Client: The target is a DUF192 domain-containing protein from Gemmatimonadota: MKLVTVTNRARGAQLGHRVEVADGFWTRLRGLLGRKGLDTGGGLLLTPCRGVHMMGMRFALDVLLLDGGRRVVGMYRDLAPGKRTRLHGEARHALELPAGTIERTGTREGDELTW

The starting minibinder is: DDEEDEVPASEETYQKIKKAYEEDKKNVEVEFNGKEYYVKAVRKLGDGIYAVRLSDGNYATVTKDKVLLNFV

Backbone model:
Amino acid sequence: MKLVTVTNRARGAQLGHRVEVADGFWTRLRGLLGRKGLDTGGGLLLTPCRGVHMMGMRFALDVLLLDGGRRVVGMYRDLAPGKRTRLHGEARHALELPAGTIERTGTREGDELTW
Amino acid sequence: DDEEDEVPASEETYQKIKKAYEEDKKNVEVEFNGKEYYVKAVRKLGDGIYAVRLSDGNYATVTKDKVLLNFV
């Protein structure tokens, strides 16, 4: 499993350092299903992706939708099991993080992320 | 968004997809949101949850209650 560190360049804050990359067709559709939570520093980067759902999930997530320049174009705090985002036409990636990460890092729309 | 790619599943569509998974059938025809697709591959993600690869690069997550078209 490929791991990356995702940093919010605008805030100088690390979003996760053990973020898994799901870039295969089925790995994206499976996402985090079957897991009971994310470890500290964990996350899932889904690419390509324009929107995510939480069907069958056991825990809530913070979700960021990112455009091709890796800028935040959608934010979902504490997205609960059974819920979903909208489809964001500009999005190229989604980043799933432990709930509370957006607030802790001060992440805002338009922020540029790096990984 | 009022034109979201989330539609109510039909029992018929759900059973078609479940059967396609169970029998390893290919190219089963389904309709979502007024458009026809062929199911190219099916995986079971969990109890009552199937993921499908559709024709033309589309994909969906299917439950008894809803179809989430092109969500991940």
């Amino acid at each position: 499993m490929k791991l990356v560190t995702v940093t919010n360049r605008a805030r100088g804050a690390q979003l996760g350092h053990r973020v898994e990359v799901a870039d295969g067709f089925w790995t994206r559709l499976r996402g985090l299903l079957g897991r009971k939570g994310l470890d500290t520093g964990g996350g899932l980067l889904l690419t390509p992706c324009r929107g995510v759902h939480m069907m069958g999930m056991r825990f809530a997530l913070d979700v960021l939708l990112l455009d091709g320049g890796r800028r935040v174009v959608g934010m979902y705090r504490d997205l609960a099991p059974g819920k979903r985002t909208r489809l964001h036409g500009e999005a190229r990636h989604a980043l799933e993080l432990p709930a509370g990460t957006i607030e802790r890092t001060g992440t805002r729309e338009g922020d540029e992320l790096t990984w | 968004d009022d034109e979201e790619d989330e539609v109510p599943a039909s029992e018929e569509t759900y059973q078609k997809i479940k059967k396609a998974y169970e029998e390893d059938k290919k190219n089963v025809e389904v309709e979502f949101n007024g458009k026809e697709y062929y199911v190219k591959a099916v995986r079971k993600l969990g109890d009552g949850i199937y993921a499908v690869r559709l024709s033309d690069g589309n994909y969906a997550t299917v439950t008894k209650d809803k179809v989430l078209l092109n969500f991940v």

Every structure and binding effect we discuss is a computational prediction, not a measurement.

Suppose the binder carries D5→E and A51→G. Is it predicted to become a poorer binder?

Consultant: Yes, a far poorer one. Binder D5, in a loop, rests against target L87, while the longer E5 finds no steady partner. On the fourth strand, losing the methyl group of A51 leaves only faint contact with target W26 and L29. Binder T61 picks up target M55, but binder L45 and V72 lose target L33 and L46, respectively. This mutant alone cannot tell us which edit is responsible. The starting design remains our template, the best so far.

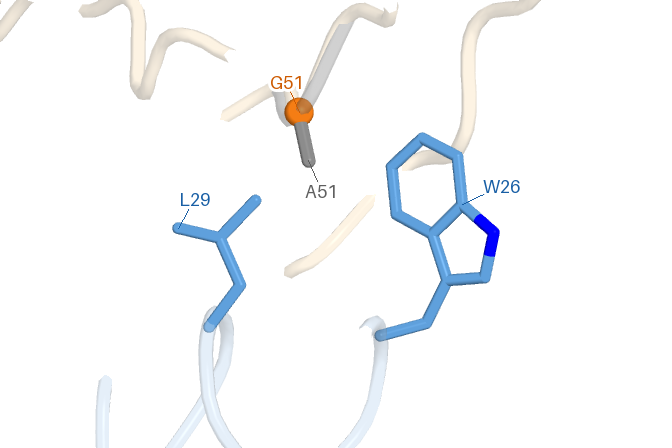
A51→G near target W26 and L29, with the old binder laid onto the new pose, the old side chain gray, the new one orange and target residues blue. In every panel, a dashed line is a polar contact in that particular model; only those that persist from model to model count as bonds in the text.

Client: What is the net effect of D5→E alone?

Consultant: A large predicted loss in binding. The contact with target L87 gives way to a complex that cannot be placed reliably. Glutamate keeps the charge and adds just a methylene, so the contacts hardly explain a drop this large.

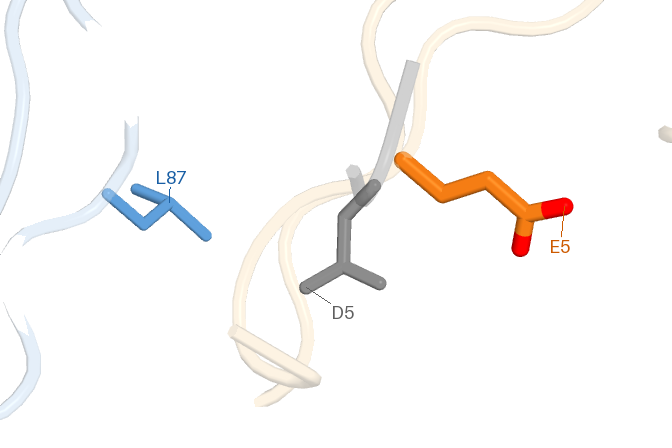
D5→E with target L87.

Client: Does T61→F improve recognition of the target?

Consultant: No, predicted recognition worsens sharply. Binder T61, on the fifth strand, lies against target H53 and hydrogen-bonds to it. With phenylalanine, no trustworthy binding arrangement emerges. The ring has no hydroxyl and needs much more room, so I infer that this spot suits a small polar side chain.

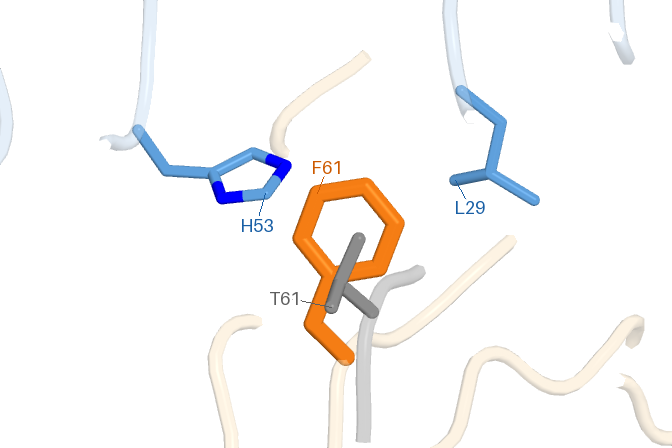
T61→F with target L29 and H53.

Client: If the template acquires E4→R, which way would binding move?

Consultant: Steeply downward, in the prediction. Binder E4 is a loop residue with no lasting target contact, yet the mutant's placement becomes uncertain. Reversing a charge in this acidic stretch might be unfavorable near target R84 and R86, but no lost contact demonstrates that.

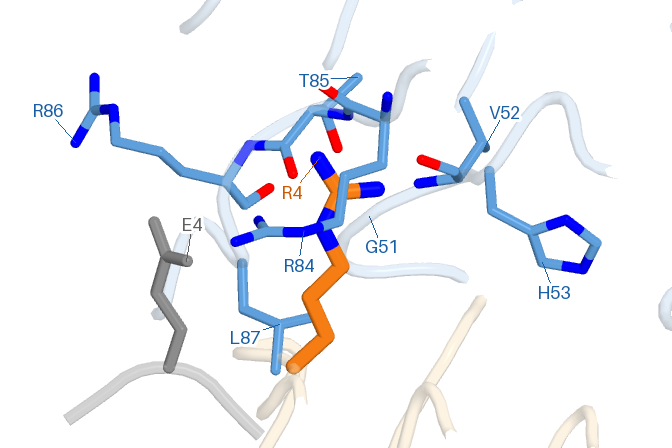
E4→R laid onto the earlier design's pose, with target H53, R84, R86 and L87 among the residues drawn.

Client: True or false: R43→M would favor binding.

Consultant: False; predicted binding is about the same. Binder R43, on the third strand, leans on target W26, and methionine does too. That suggests the contact needs the long carbon chain more than the charge. Binder I49 gains target M55 as K66 loses it, and binder A51 slips off target W26. The template keeps R43.

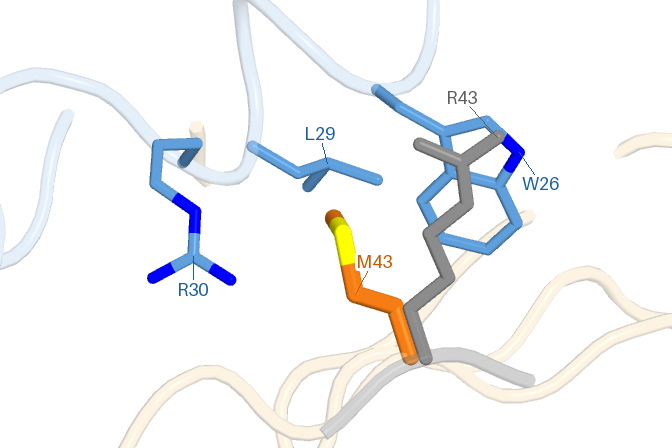
R43→M with target W26, L29 and R30.

Client: Suppose Y59→L is present. Does that make a poorer binder?

Consultant: Yes, a poorer one is predicted. Binder Y59, on the fifth strand, covers F25 and L29 of a target helix. Leucine reaches the same residues, so the contacts don't explain the loss. Being hydrophobic is apparently not enough here, and shape may matter.

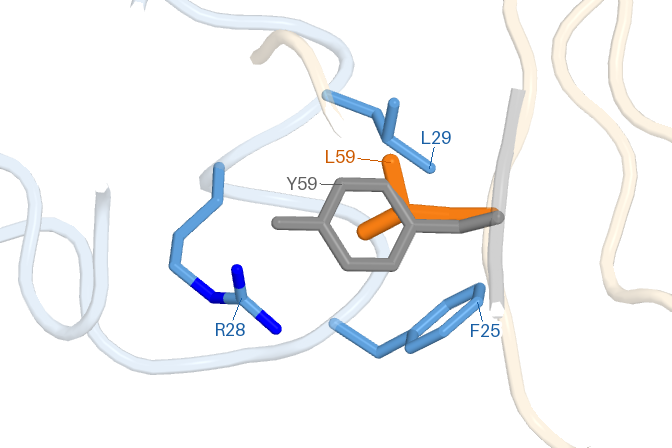
Y59→L with target F25, R28 and L29.

Client: What is the net effect of A51→S?

Consultant: A predicted loss in binding. Alanine nestles against target W26 and L29, whereas serine only grazes them, and a new contact between binder I49 and target M55 does not compensate. A hydroxyl is probably unwelcome beside these greasy side chains, where it could be shielded from water without gaining a partner.

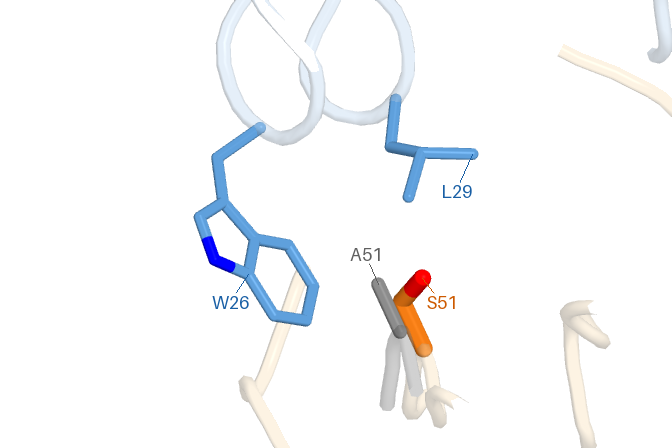
A51→S with target W26 and L29.

Client: Do E6→D and R43→F together improve recognition?

Consultant: No, predicted recognition worsens. Binder E6, on the first strand, both lies along target R84 and forms a salt bridge with it. The shorter aspartate keeps only the salt bridge, while F43 still meets target W26. Binder D5 gains a hydrogen bond to the backbone of target L87 and binder I49 reaches target M55, but binder A51 loses target W26. Neither edit can be singled out, and neither is kept.

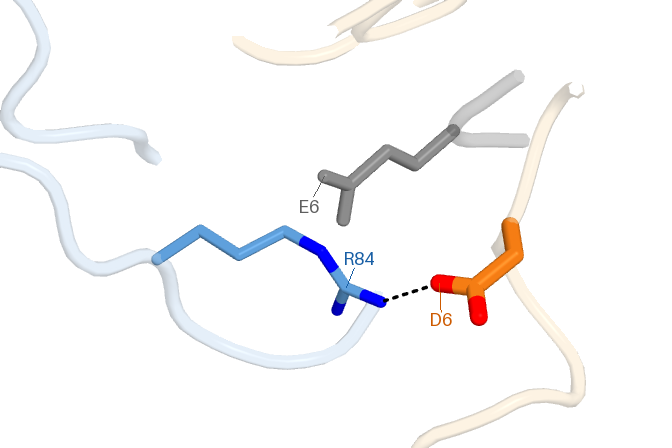
E6→D with target R84.

Client: With E6→A, which way would binding move?

Consultant: Probably nowhere; the prediction stays flat. Alanine gives up the salt bridge and scarcely reaches target R84, and binder K66 loses target M55. The charge pair seems dispensable, perhaps because water competes well for such charges. The template stays as it is.

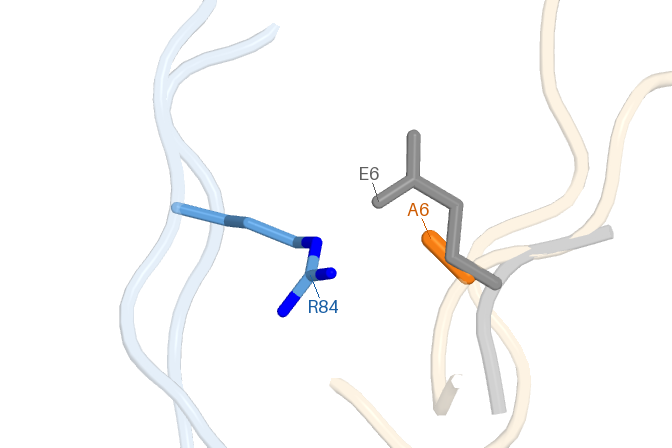
E6→A with target R84.

Client: True or false: A51→G by itself would favor binding.

Consultant: True, according to the prediction, and this mutant becomes the template. Glycine only brushes target W26 and L29, where alanine sits against them, so added contact is not the explanation. Having no side chain may let the strand settle more comfortably against the helix, without the polar group that serine brings. It also points to D5→E as the trouble in the first mutant.

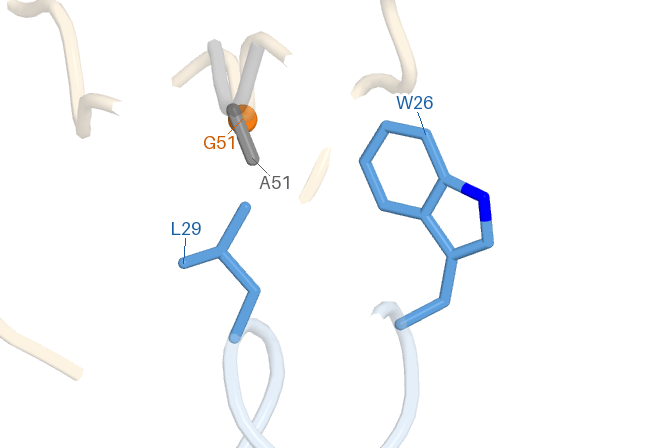
A51→G with target W26 and L29.

Client: Suppose this template gains N58→R. Is it a poorer binder?

Consultant: Yes, it is predicted to be poorer, and we keep N58. Neither asparagine nor arginine at this fifth-strand position holds a steady contact with the target, so the interface offers no clear reason.

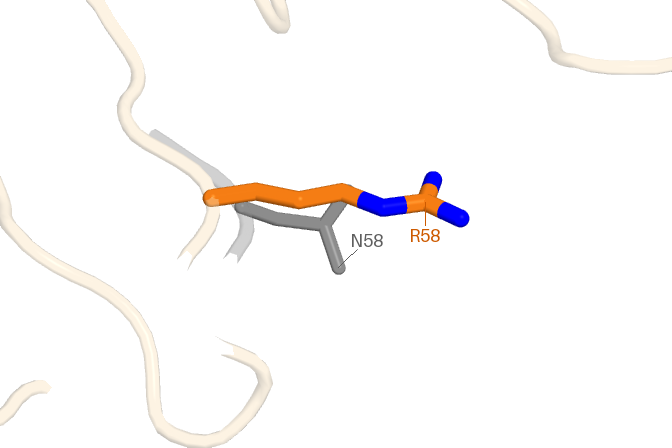
N58→R, with no target residue close enough to be drawn.

Client: What is the net effect of N58→R together with Y59→P?

Consultant: A predicted gain in binding, and both edits enter the template. Binder R58 now just grazes target F25, while P59 takes over tyrosine's contacts with target F25 and L29. Binder N70 gains target L87, and binder V72 loses target L46. Since N58→R alone is unfavorable, proline looks important, although we have no mutant with that edit alone. Its compact, rigid ring may fit this nonpolar patch in a way that leucine does not.

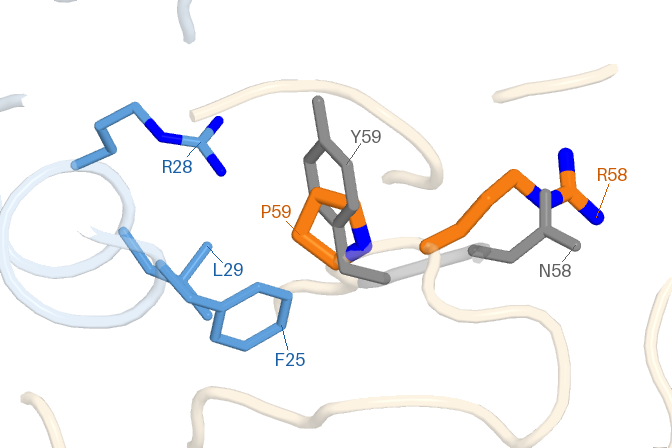
Y59→P and N58→R with target F25, R28 and L29.

Client: Do A41→E and P59→R improve recognition?

Consultant: No, predicted recognition is far worse. On the third strand, E41 still meets target W26, but puts a charge where alanine offers a methyl group. R59 keeps target F25 and L29 while bringing its positive charge close to target R28. Binder R53 gains target W26, and binder N70 loses target L87. Binder V72 gains contact with target V52 but loses its backbone hydrogen bond to target H53. Either new charge could be costly, and neither is kept.

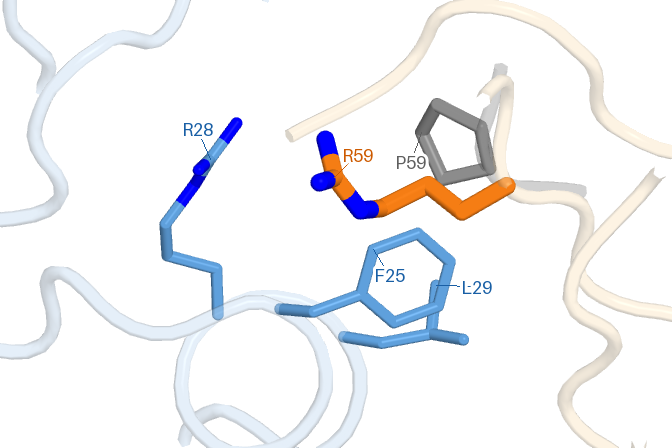
P59→R with target F25, R28 and L29.

Client: If the template acquires D2→E, which way would binding move?

Consultant: Probably nowhere, going by the prediction. In the template, binder D2 in the opening loop touches target R86 and L87 and hydrogen-bonds to the L87 backbone. Glutamate holds none of this steadily, which suggests that these contacts contribute little. D2 stays.

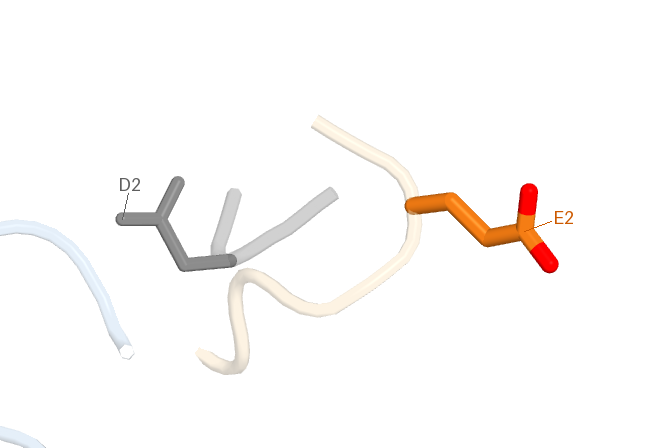
D2→E with the old binder laid onto the new pose and no target residue close enough to be drawn.

Client: True or false: R58→A would favor binding.

Consultant: False; predicted binding is essentially unaffected. Both side chains merely skim target F25. Binder N70 loses target L87, and binder V72 loses target C49 and the backbone bond to target H53, at no evident cost. The template keeps R58, but its apparent dispensability supports proline as the useful half of that earlier pair.

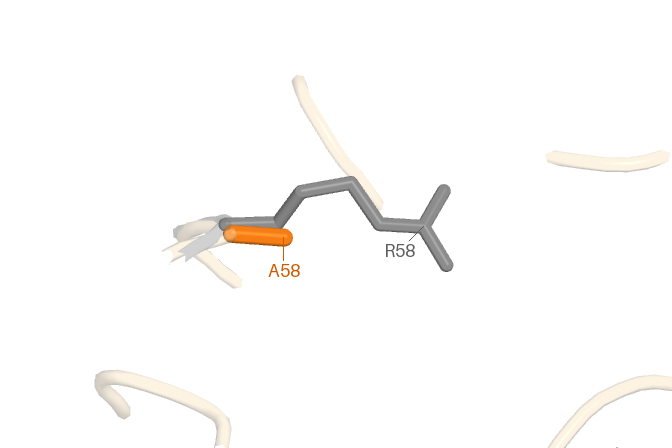
R58→A, with no target residue close enough to be drawn.

Client: Suppose D5→E goes into the present template. Is it a poorer binder?

Consultant: No, it is predicted to be about as good as before. Here E5 keeps aspartate's contact with target L87 and adds a salt bridge to target R84, while binder R53 gains target W26. The same edit is very damaging in the starting design, so its effect depends on the background. Perhaps the improved template holds its position better. We keep D5.

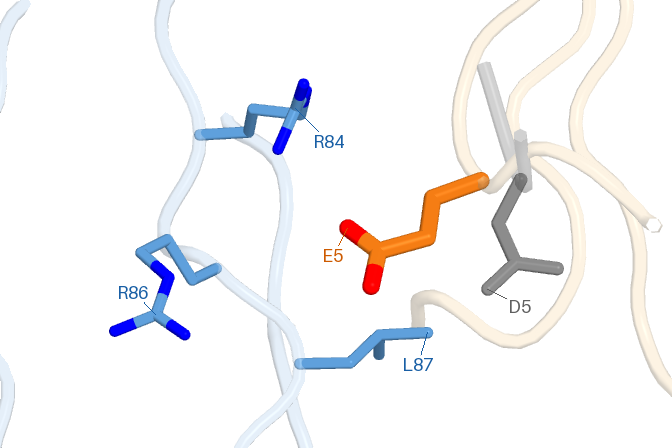
D5→E with target R84, R86 and L87.

Client: What is the net effect of V52→A in the binder?

Consultant: A predicted gain in binding, so it joins the template. At this fourth-strand position, valine and alanine both make only glancing contact with target F25, W26 and L29. Neighboring binder R53 gains contact with target W26, but that also appears in mutants that do not improve. A smaller side chain may let the sheet adjust to the helix, though the contacts don't establish it.

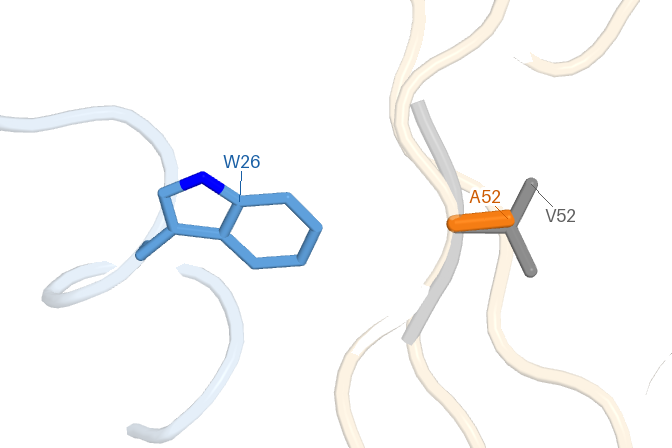
Binder V52→A with target W26.

Client: Which design is best overall?

Consultant: This last mutant, carrying A51→G, V52→A, N58→R and Y59→P. It is predicted to bind far better than the starting design, with a confidently modelled interface.

Its sequence is: DDEEDEVPASEETYQKIKKAYEEDKKNVEVEFNGKEYYVKAVRKLGDGIYGARLSDGRPATVTKDKVLLNFV

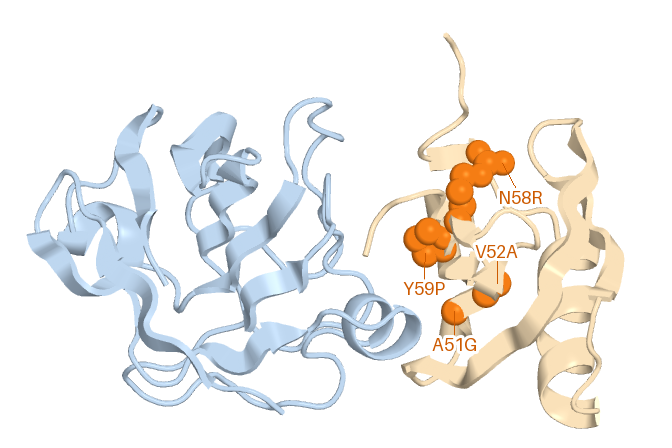
The whole final complex, with the target pale blue, the binder pale orange and the side chains that differ from the start as orange spheres.

Client: So what does this target want from a binder?

Consultant: The predictions favor nonpolar packing against the helical patch of target F25, W26 and L29. Binder A41, R53 and P59 supply it, along with a long side chain at 43, either arginine or methionine. L45 extends the patch to target L33. Small residues are favored just beside it, with glycine at binder 51 and alanine at 52.

At target H53, the predictions favor the small, hydrogen-bonding threonine at binder 61, while binder K66 and L68 cover target M55. The binder's tail also carries the modelled interface, although no edit probes it. F71 lies against target G51, V52, H53, R84 and L87, and binder V72 makes backbone hydrogen bonds with target G51 and H53.

The predictions disfavor a bulky ring at binder 61, serine at 51, leucine at 59, and the combination of glutamate at 41 with arginine at 59. The acidic opening loop calls for care, since arginine at 4 and glutamate at 5 each unsettle the starting complex. Salt bridges to target R84 appear optional, as neither removing nor adding one shifts predicted binding appreciably.